# Mutating a nanobody against ribosomal protein bL25

The starting design is a nanobody (VHH) with no reliably predicted way of sitting on its target, the bacterial large ribosomal subunit protein bL25. All structures and binding outcomes here come from computation, not from measurement.

Target sequence: MATNLTVEKRNTEKRSFLTELRNKGHVPANLYGYGTESVALSVDEPEFVKAYREVGKNGVLKLKVDGKDYSVMVQEMQIHPLKNAVTHIDFIAIDLNKETEAEVPVVLTGDSAGVKEGGILQRVHATVNVKALPSDFPEQLEASVEHLNIGDSLYVKDLPTGSKYEILHEEDEVIASVTPPKLQDEETDPETEEADEAGDAPESSESVADDSQEGQGEEK

Starting nanobody: QVQLVESGGGLVQAGGSLRLSCAVSGRTFSTKAMGWFRQAPGKEREFVATIFRQFGATLYADSVKGRFTISRDTAKNMVFLQMNSLKIEDTALYYCAVGDSNPVELMKREGGYDYWGQGTQVTVSS

Predicted starting complex, target first:
């Protein structure tokens, strides 16, 4: 089902118009790209959030501006750091018949064997660049890390492939790896760091929280 | 550190074509836009074209629209400017620039870009 999003052109003469827009629950936006000049728009925030959730990060939306229909994708949205409200949106008009490039999330699934042994999963790429027609982007690329032991890596060649999209990274590029646990973090940081020499080096990690131990082992 | 190196400039006759390249090195995972600016002698530096990382969106100055094409090679961290139908007024020092997170309204201005190359000279003769 095509997802339409209602937008309106907005007045850009004064910055106070942005505050008024946001007080009414609308978000300022811009449209640019294929077949259009830059156009200032506004959109109802709840409606945008619903539409964006339906189509996903790389999904296509339909806008109507001055009676003309545009197929667009969300180039960027800005989110208020404290309120988590969308404060601005950039829409990019696209040609549905022409391949384009976009970042597609990589989702790692399963529990790594190496992490179960105390290793650390380090993620080099959270997304990968993909080339496809706008309608053919995968929502995400899933790859299992269950088989990764300490010292193993997941590479671009291990990601799912399909005939409708192309991953734009070298096959031997690392997506994630499992590294040995830090020796220092496993030993302890004492506590007692106050003194540079006395300790400054404390802690860490365990803070030594050696247990309570005491509590446990102190029956006697 | 991010570094940008332009190449491909030179002397060309009016009506001719030239292709500029810019190699970007350093930490570039966060780069959102790569663009070209130019500065003619005695003039302010002006916007030429920009390409966004996401979806390959492009913006052009009106003076070059239809004649210049910006493109990129994401795997090699390179951006290109294909300049066709060159005119004498296209003579300028051309700068490559990258920007991390500025809004569209700033991408036609120098303030939208955080890193700049040294420039490559393009001279169009009649």
């Amino acid at each position: 089902m095509a997802t339409n999003l209602t937008v309106e052109k907005r007045n850009t003469e004064k910055r106070s118009f942005l505050t008024e827009l946001r007080n009414k629950g609308h978000v300022p936006a811009n449209l640019y790209g294929y077949g259009t000049e830059s156009v200032a728009l506004s959109v109802d925030e709840p409606e945008f959030v619903k539409a964006y959730r339906e189509v996903g990060k790389n999904g296509v939306l339909k806008l109507k501006v001055d009676g003309k229909d545009y197929s667009v994708m969300v180039q960027e949205m800005q989110i208020h750091p404290l309120k988590n409200a969308v404060t601005h949106i950039d829409f990019i008009a696209i040609d549905l018949n022409k391949e384009t490039e976009a970042e597609v999330p990589v989702v790692l699934t399963g529990d790594s064997a190496g992490v179960k042994e105390g290793g650390i999963l380090q993620r080099v790429h959270a997304t990968v660049n993909v080339k496809a027609l706008p309608s053919d982007f995968p929502e995400q690329l899933e790859a299992s890390v269950e088989h990764l032991n300490i010292g193993d890596s997941l590479y671009v060649k291990d990601l799912p492939t399909g005939s409708k999209y192309e991953i734009l990274h070298e096959e031997d590029e690392v997506i994630a790896s499992v590294t040995p646990p830090k020796l220092q973090d496993e030993e302890t940081d004492p506590e007692t760091e106050e003194a540079d020499e006395a300790g400054d080096a404390p802690e860490s990690s365990e803070s030594v929280a050696d247990d309570s131990q005491e509590g446990q082992g102190e029956e006697k | 550190q991010v570094q940008l190196v332009e190449s491909g400039g030179g002397l060309v006759q009016a009506g001719g074509s030239l292709r500029l390249s810019c190699a970007v090195s350093g930490r570039t995972f966060s780069t959102k836009a790569m663009g070209w600016f130019r500065q003619a002698p005695g003039k302010e530096r002006e916007f030429v074209a920009t390409i966004f990382r996401q979806f390959g969106a492009t913006l052009y100055a009106d003076s070059v629209k239809g004649r210049f094409t910006i493109s990129r090679d994401t795997a090699k961290n390179m951006v290109f400017l294909q300049m066709n139908s060159l005119k004498i007024e296209d003579t300028a020092l051309y700068y490559c620039a990258v920007g991390d997170s500025n809004p569209v309204e700033l991408m036609k201005r120098e303030g939208g870009y955080d890193y700049w190359g040294q420039g490559t000279q393009v001279t169009v003769s009649s």

Residues are numbered sequentially along each chain, not by an antibody scheme. Each trial mutates the parent sequence, meaning the best design so far, and is compared with it.

1. Does Phe52→His, in the binder's CDR2, reduce the predicted hold on the target? Yes, the modelled hold is reduced, and the mutation is dropped. Histidine is smaller and more polar than phenylalanine, but neither design has a dependable placement, so contacts cannot explain the loss.

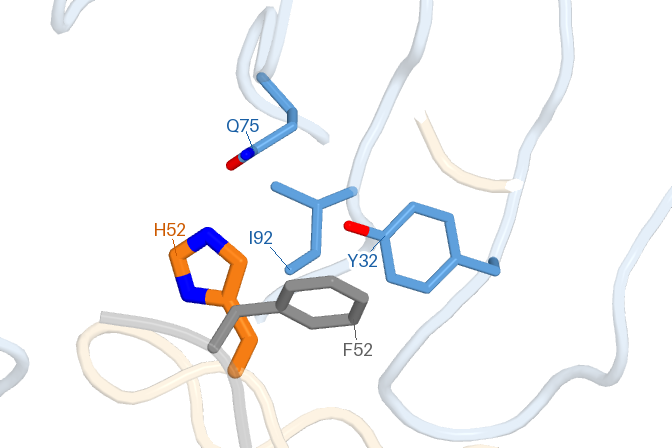
Binder Phe52→His is shown with target Tyr32, Gln75 and Ile92, with the old side chain gray, the new one orange and the target's residues blue. Only one of the repeated predictions is pictured each time, with dashes for its possible hydrogen bonds; the description keeps to bonds found in a majority of the models.

2. Is a binder with Gln54→Phe and Phe55→Leu in CDR2, plus Asp114→Leu in CDR3, worth synthesizing for tighter predicted binding? No, it is expected to bind worse. Two polar side chains become hydrophobic without giving the nanobody a definite site, and no single mutation can be blamed.

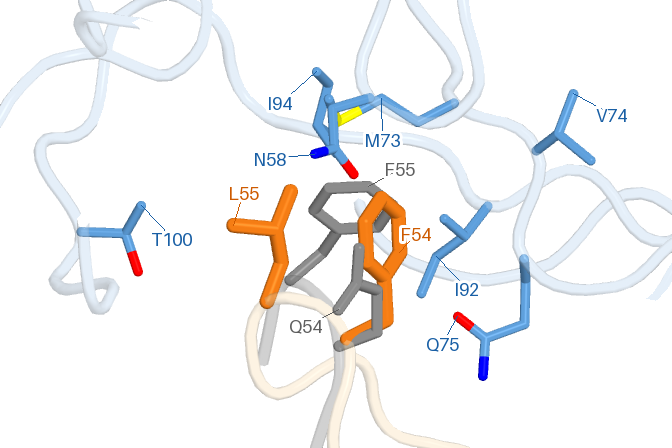
Binder Gln54→Phe and Phe55→Leu are shown with target Asn58, Met73, Val74, Gln75 and Ile92.

3. Could Phe55→Trp and Ala57→Asn in CDR2, with Ser101→His in CDR3, weaken the modelled interaction? Yes, they are predicted to weaken it. All three binder side chains grow, yet the placement stays uncertain and their effects cannot be separated.

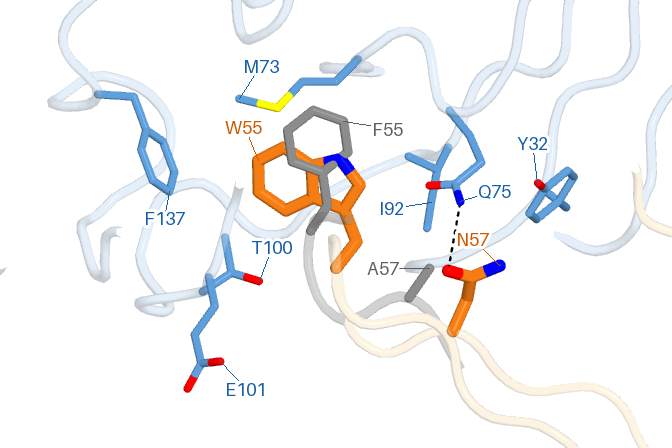
Binder Phe55→Trp and Ala57→Asn appear with target Tyr32, Met73, Gln75, Ile92 and Thr100.

4. Can Lys32→Tyr, in the binder's CDR1, be ordered without expecting a loss of binding? No, predicted binding drops. An aromatic ring replaces a positive charge, but there is still no trustworthy interface from which to read a cause.

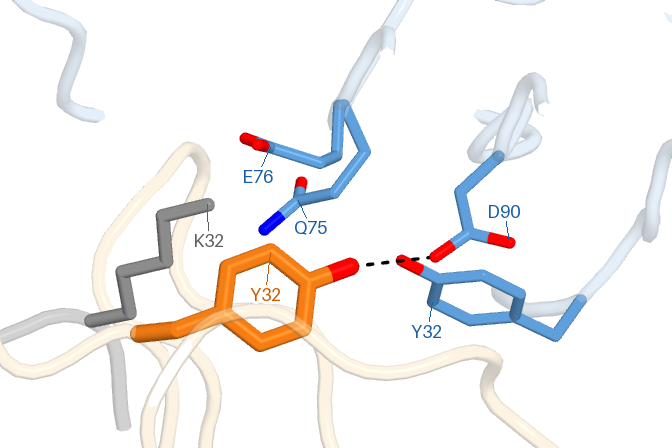
Binder Lys32→Tyr is drawn with target Tyr32, Gln75, Glu76 and Asp90.

5. Up, down or flat: where does binder Phe55→Leu, on its own, send predicted binding? Down. Leucine keeps the position hydrophobic, so the loss may reflect the size or flat shape of the missing ring, although no reliable contacts are available to confirm this.

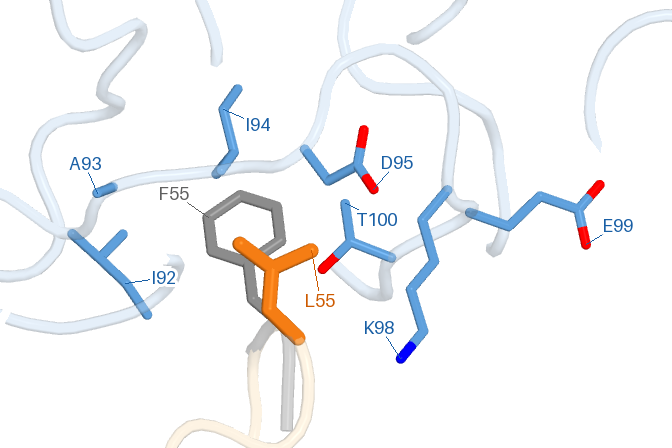
Binder Phe55→Leu is shown with target Ile92, Ile94, Glu99 and Thr100, the old binder laid onto the new pose.

6. Do Phe29→Leu in CDR1, Gly56→Ala in CDR2 and Asn102→Asp in CDR3 loosen the binder's predicted grip? Yes, the computed grip is looser. With all three loops changed and the nanobody still unsettled, the cause remains open.

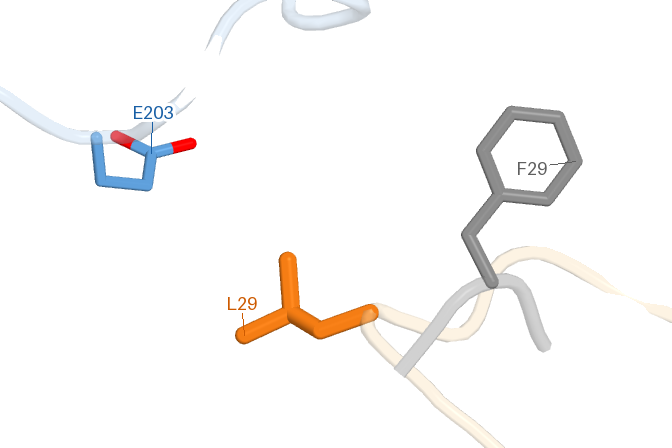
Binder Phe29→Leu is shown with target Glu203, the old binder superimposed on the new pose.

7. If the goal is tighter predicted binding, is binder Gln54→Pro worth making? No, it is expected to bind worse, and the starting design remains the parent sequence. Proline restricts the backbone and cannot donate a hydrogen bond, which may suit CDR2 poorly, but the placement is too doubtful to tell.

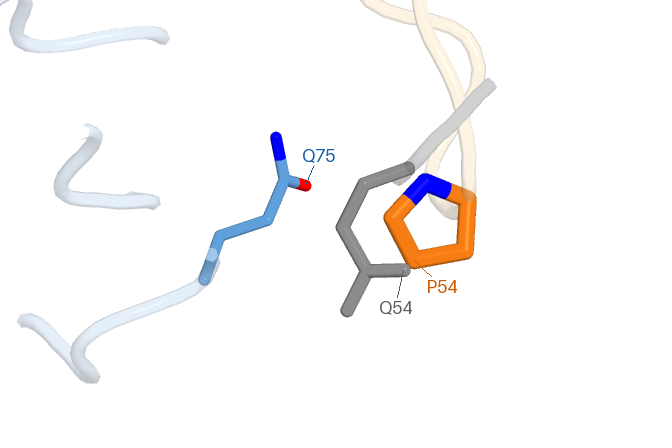
Binder Gln54→Pro appears with target Gln75, the old binder laid onto the new pose.

8. Could Gln54→Arg, at the same binder position, weaken the modelled interaction? Unlikely: it is predicted to strengthen it greatly, and this variant becomes the parent sequence. The nanobody now has a well-defined position. Its Arg54 forms hydrogen bonds to the backbone of target Lys57, Val74 and Gln75, and to target Asn58, while lying against Lys57 and Gln75. Arginine's long reach and branched, hydrogen-donating tip probably anchor the loop in a way that glutamine, proline and phenylalanine cannot. These bonds apparently outweigh the nearby positive charge of target Lys57.

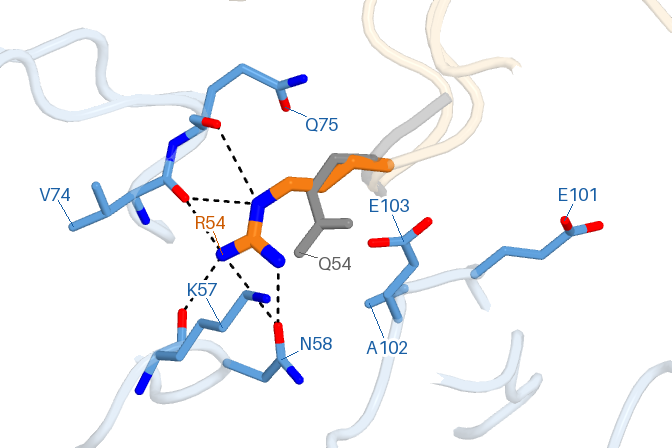
Binder Gln54→Arg is shown with target Lys57, Asn58, Val74, Gln75 and Glu103.

9. Binder Gly56 only grazes target Thr100. Can Gly56→Tyr be ordered without fear for predicted binding? Yes, binding is expected to improve, and Tyr56 joins Arg54 in the parent sequence. The tyrosine rests against target Thr100 and Glu101 and hydrogen-bonds to the latter. Nearby, binder Arg53 gains a salt bridge with target Glu101, and binder Ala57 meets target Ile92. Binder Phe29 leaves target His125 and His169, and binder Thr74 leaves target Glu101. The gain may come from a closer fit of CDR2 as a whole in this sequence, and need not belong to the ring's own contacts.

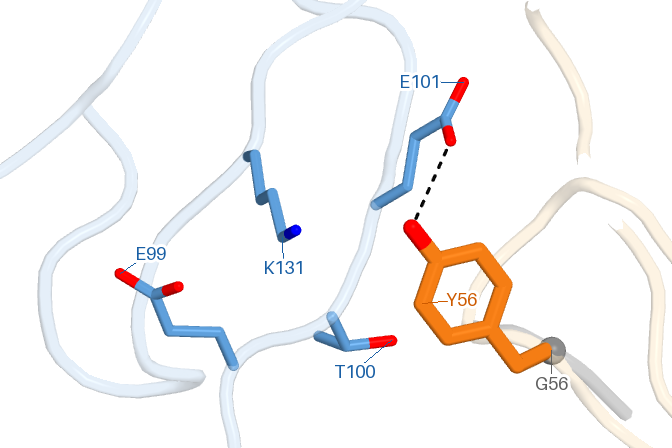
Binder Gly56→Tyr is drawn with target Glu99, Thr100, Glu101 and Lys131.

10. Binder Thr31 has no lasting target contact, binder Tyr56 lies on target Thr100 and Glu101, and binder Ala57 touches target Ile92. Do Thr31→Ile, Tyr56→Gly and Ala57→Leu together send predicted binding up, send it down or leave it flat? Down, so the parent sequence stands. Ile31 finds no steady partner, Gly56 merely brushes target Thr100, and Leu57 spreads across target Tyr32, Gln75 and Ile92. The nanobody shifts: its Arg53 loses the salt bridge to target Glu101 while its Arg72 gains one, and its Val104 leaves target Glu76. Disturbance around target Glu101 may outweigh the added packing, but this trial isolates none of the mutations.

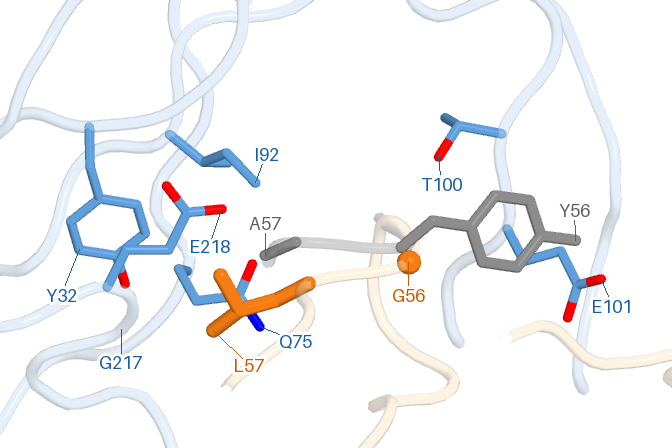
Binder Tyr56→Gly and Ala57→Leu appear with target Tyr32, Gln75, Ile92, Thr100 and Glu101.

11. Binder Arg53 lies against target Glu101 and Asn129, forming a salt bridge with the glutamate. Binder Ala57 touches target Ile92, and Pro103 in CDR3 skims target Glu76 and Gln78. Do Arg53→Gln, Ala57→Leu and Pro103→Ser reduce the predicted hold? No, the modelled hold becomes firmer, and all three enter the parent sequence. Gln53 hydrogen-bonds to target Glu101, Leu57 reaches target Tyr32, Gln75 and Ile92, and Ser103 stays as peripheral as the proline. Binder Phe29 returns to target His125 and His169, and binder Arg54 gains a salt bridge with target Glu103. The salt bridge from binder Lys65 to target Glu37 is lost, as are backbone hydrogen bonds involving target Thr100 and Glu76. Leucine plausibly fills a largely hydrophobic patch better than alanine, but it also appears in the unfavorable trial 10, so the credit belongs to the combination.

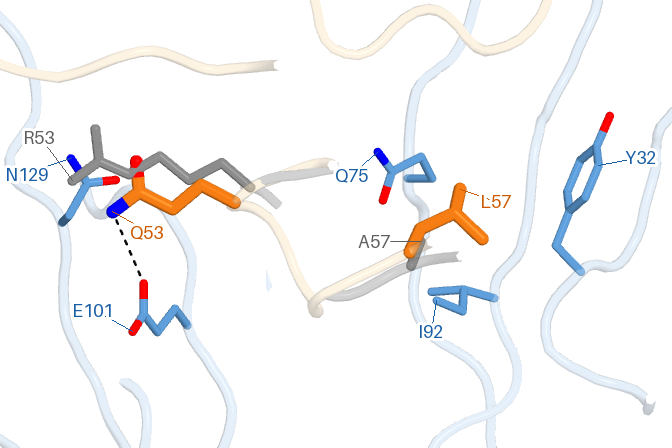
Binder Arg53→Gln and Ala57→Leu are shown with target Tyr32, Gln75, Ile92, Glu101 and Asn129.

12. Binder Gln53 hydrogen-bonds to target Glu101. In CDR3, Val104 rests on target Tyr32 and Asp90, while Lys108 has no consistent partner. Is a variant with Gln53→Arg, Val104→Ala and Lys108→Leu worth synthesizing for tighter predicted binding? Probably not: computed binding looks about the same, and the parent sequence is kept. Arg53 recovers its salt bridge with target Glu101 and its contact with target Asn129, but binder Arg54 loses its salt bridge with target Glu103. Ala104 still touches target Tyr32 and makes a backbone hydrogen bond with target Asp90, while Leu108 stays unengaged. The gains and losses may roughly cancel.

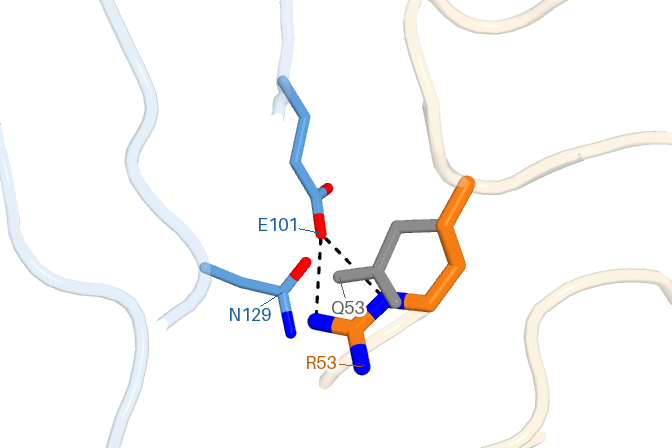
Binder Gln53→Arg is drawn with target Glu101 and Asn129.

13. Binder Tyr56 sits against target Thr100 and Glu101, with a hydrogen bond to the glutamate. Could Tyr56→Gly alone weaken the modelled interaction? Unlikely: it is predicted to stay similar, and the parent sequence keeps its tyrosine. Glycine retains only a faint touch on target Thr100, so the contacts do not explain why so little changes. Set beside trials 9 and 10, this suggests that the ring's value depends on its surroundings, and that the mutations from trial 11 let the loop manage without it.

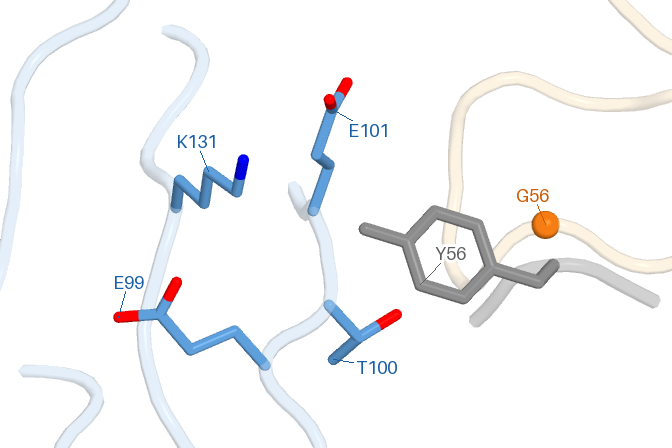
Binder Tyr56→Gly appears with target Glu99, Thr100, Glu101 and Lys131.

14. Binder Thr31 still lacks a steady contact, binder Gln53 bonds to target Glu101, and binder Val104 lies on target Tyr32 and Asp90. Can Thr31→Ile, Gln53→Arg and Val104→Ala be ordered together without expecting to lose binding? Yes, predicted binding holds about steady, and the parent sequence is unchanged. Ile31 remains unengaged, Arg53 again pairs with target Glu101 and touches target Asn129, and Ala104 keeps only target Tyr32. Binder Tyr56 loses its hydrogen bond to target Glu101. As in trial 12, the interface seems to tolerate arginine at binder position 53 together with a smaller side chain at 104, though opposing effects could be hidden.

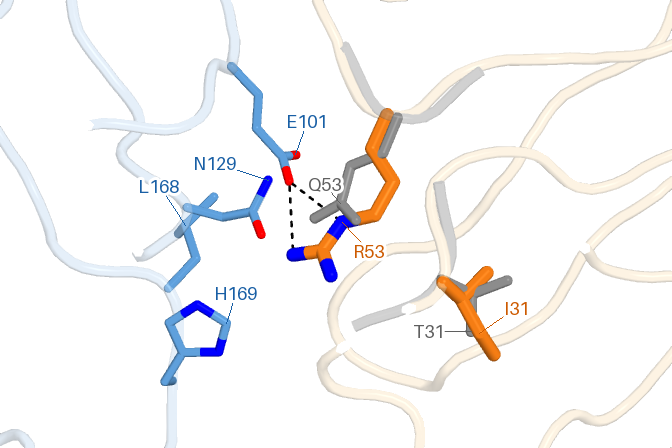
Binder Thr31→Ile and Gln53→Arg are shown with target Glu101, Asn129, Leu168 and His169.

15. Binder Phe55 nestles among target Met73, Ile92, Thr100 and Ala102, and its backbone hydrogen-bonds to that of target Glu101. Up, down or flat: how does Phe55→Ala affect predicted binding? Down, so phenylalanine stays. Ala55 touches only target Ile92, apart from a backbone hydrogen bond with target Thr100. The nanobody moves, taking its Phe29 off target His125 and His169 and bringing its Lys32 against target Glu103. Its Gln53 trades the hydrogen bond for packing against target Glu101 and Ala102. A methyl group is probably too small to fill this mostly hydrophobic patch and hold the loop in place. A preference for phenylalanine also fits the earlier leucine and tryptophan variants, although their placements are uncertain and tryptophan is never tried alone.

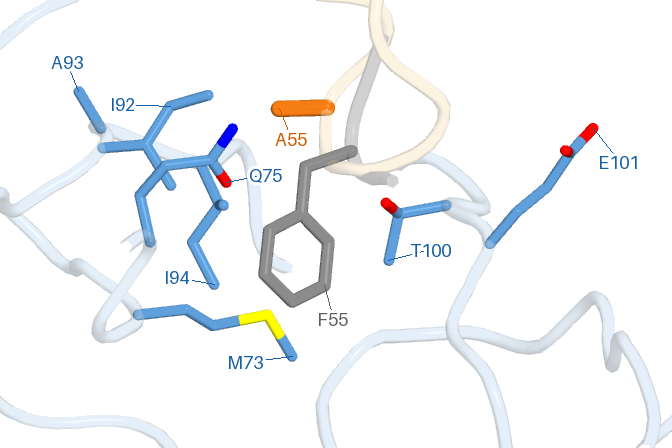
Binder Phe55→Ala is drawn with target Met73, Gln75, Ile92, Thr100 and Glu101.

The best design overall is the parent sequence established in trial 11, which carries Arg53→Gln, Gln54→Arg, Gly56→Tyr, Ala57→Leu and Pro103→Ser. It is predicted to bind far better than the starting nanobody, and its interface is modelled with confidence.

Final nanobody: QVQLVESGGGLVQAGGSLRLSCAVSGRTFSTKAMGWFRQAPGKEREFVATIFQRFYLTLYADSVKGRFTISRDTAKNMVFLQMNSLKIEDTALYYCAVGDSNSVELMKREGGYDYWGQGTQVTVSS

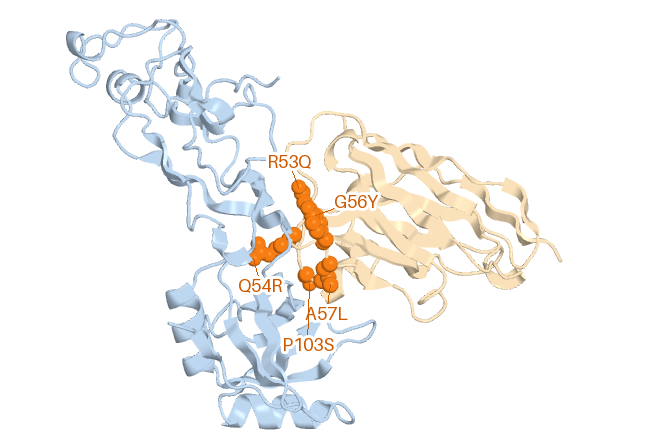
The whole final complex is shown with the target pale blue, the binder pale orange and the side chains that differ from the start as orange spheres.

Against this target, the predictions favor an interface carried by CDR2. The clearest preference is for arginine at binder position 54, where a long hydrogen-bond donor reaches the target backbone at Lys57, Val74 and Gln75, along with target Asn58 and Glu103. Beside it, they favor phenylalanine at binder position 55 to cover target Met73, Ile92, Thr100 and Ala102. Leucine at binder position 57 extends the packing to target Tyr32 and Gln75, though its support comes only from a combination.

The other positions appear more forgiving or are less well tested. Target Glu101 accepts either glutamine or arginine at binder position 53, and tyrosine at binder position 56 helps in one setting but is dispensable in another. Around this core, binder Phe29 meets target His125, His169 and Glu173, binder Leu59 and Val104 rest on target Tyr32, and binder Asn102 contacts target Glu76 and Glu103. None of these outer residues is tested alone.

The predictions argue against shrinking binder Phe55 or putting proline at binder position 54. They also show no benefit from variants that add hydrophobic side chains at binder positions 31 and 108, which make no steady contact with the target.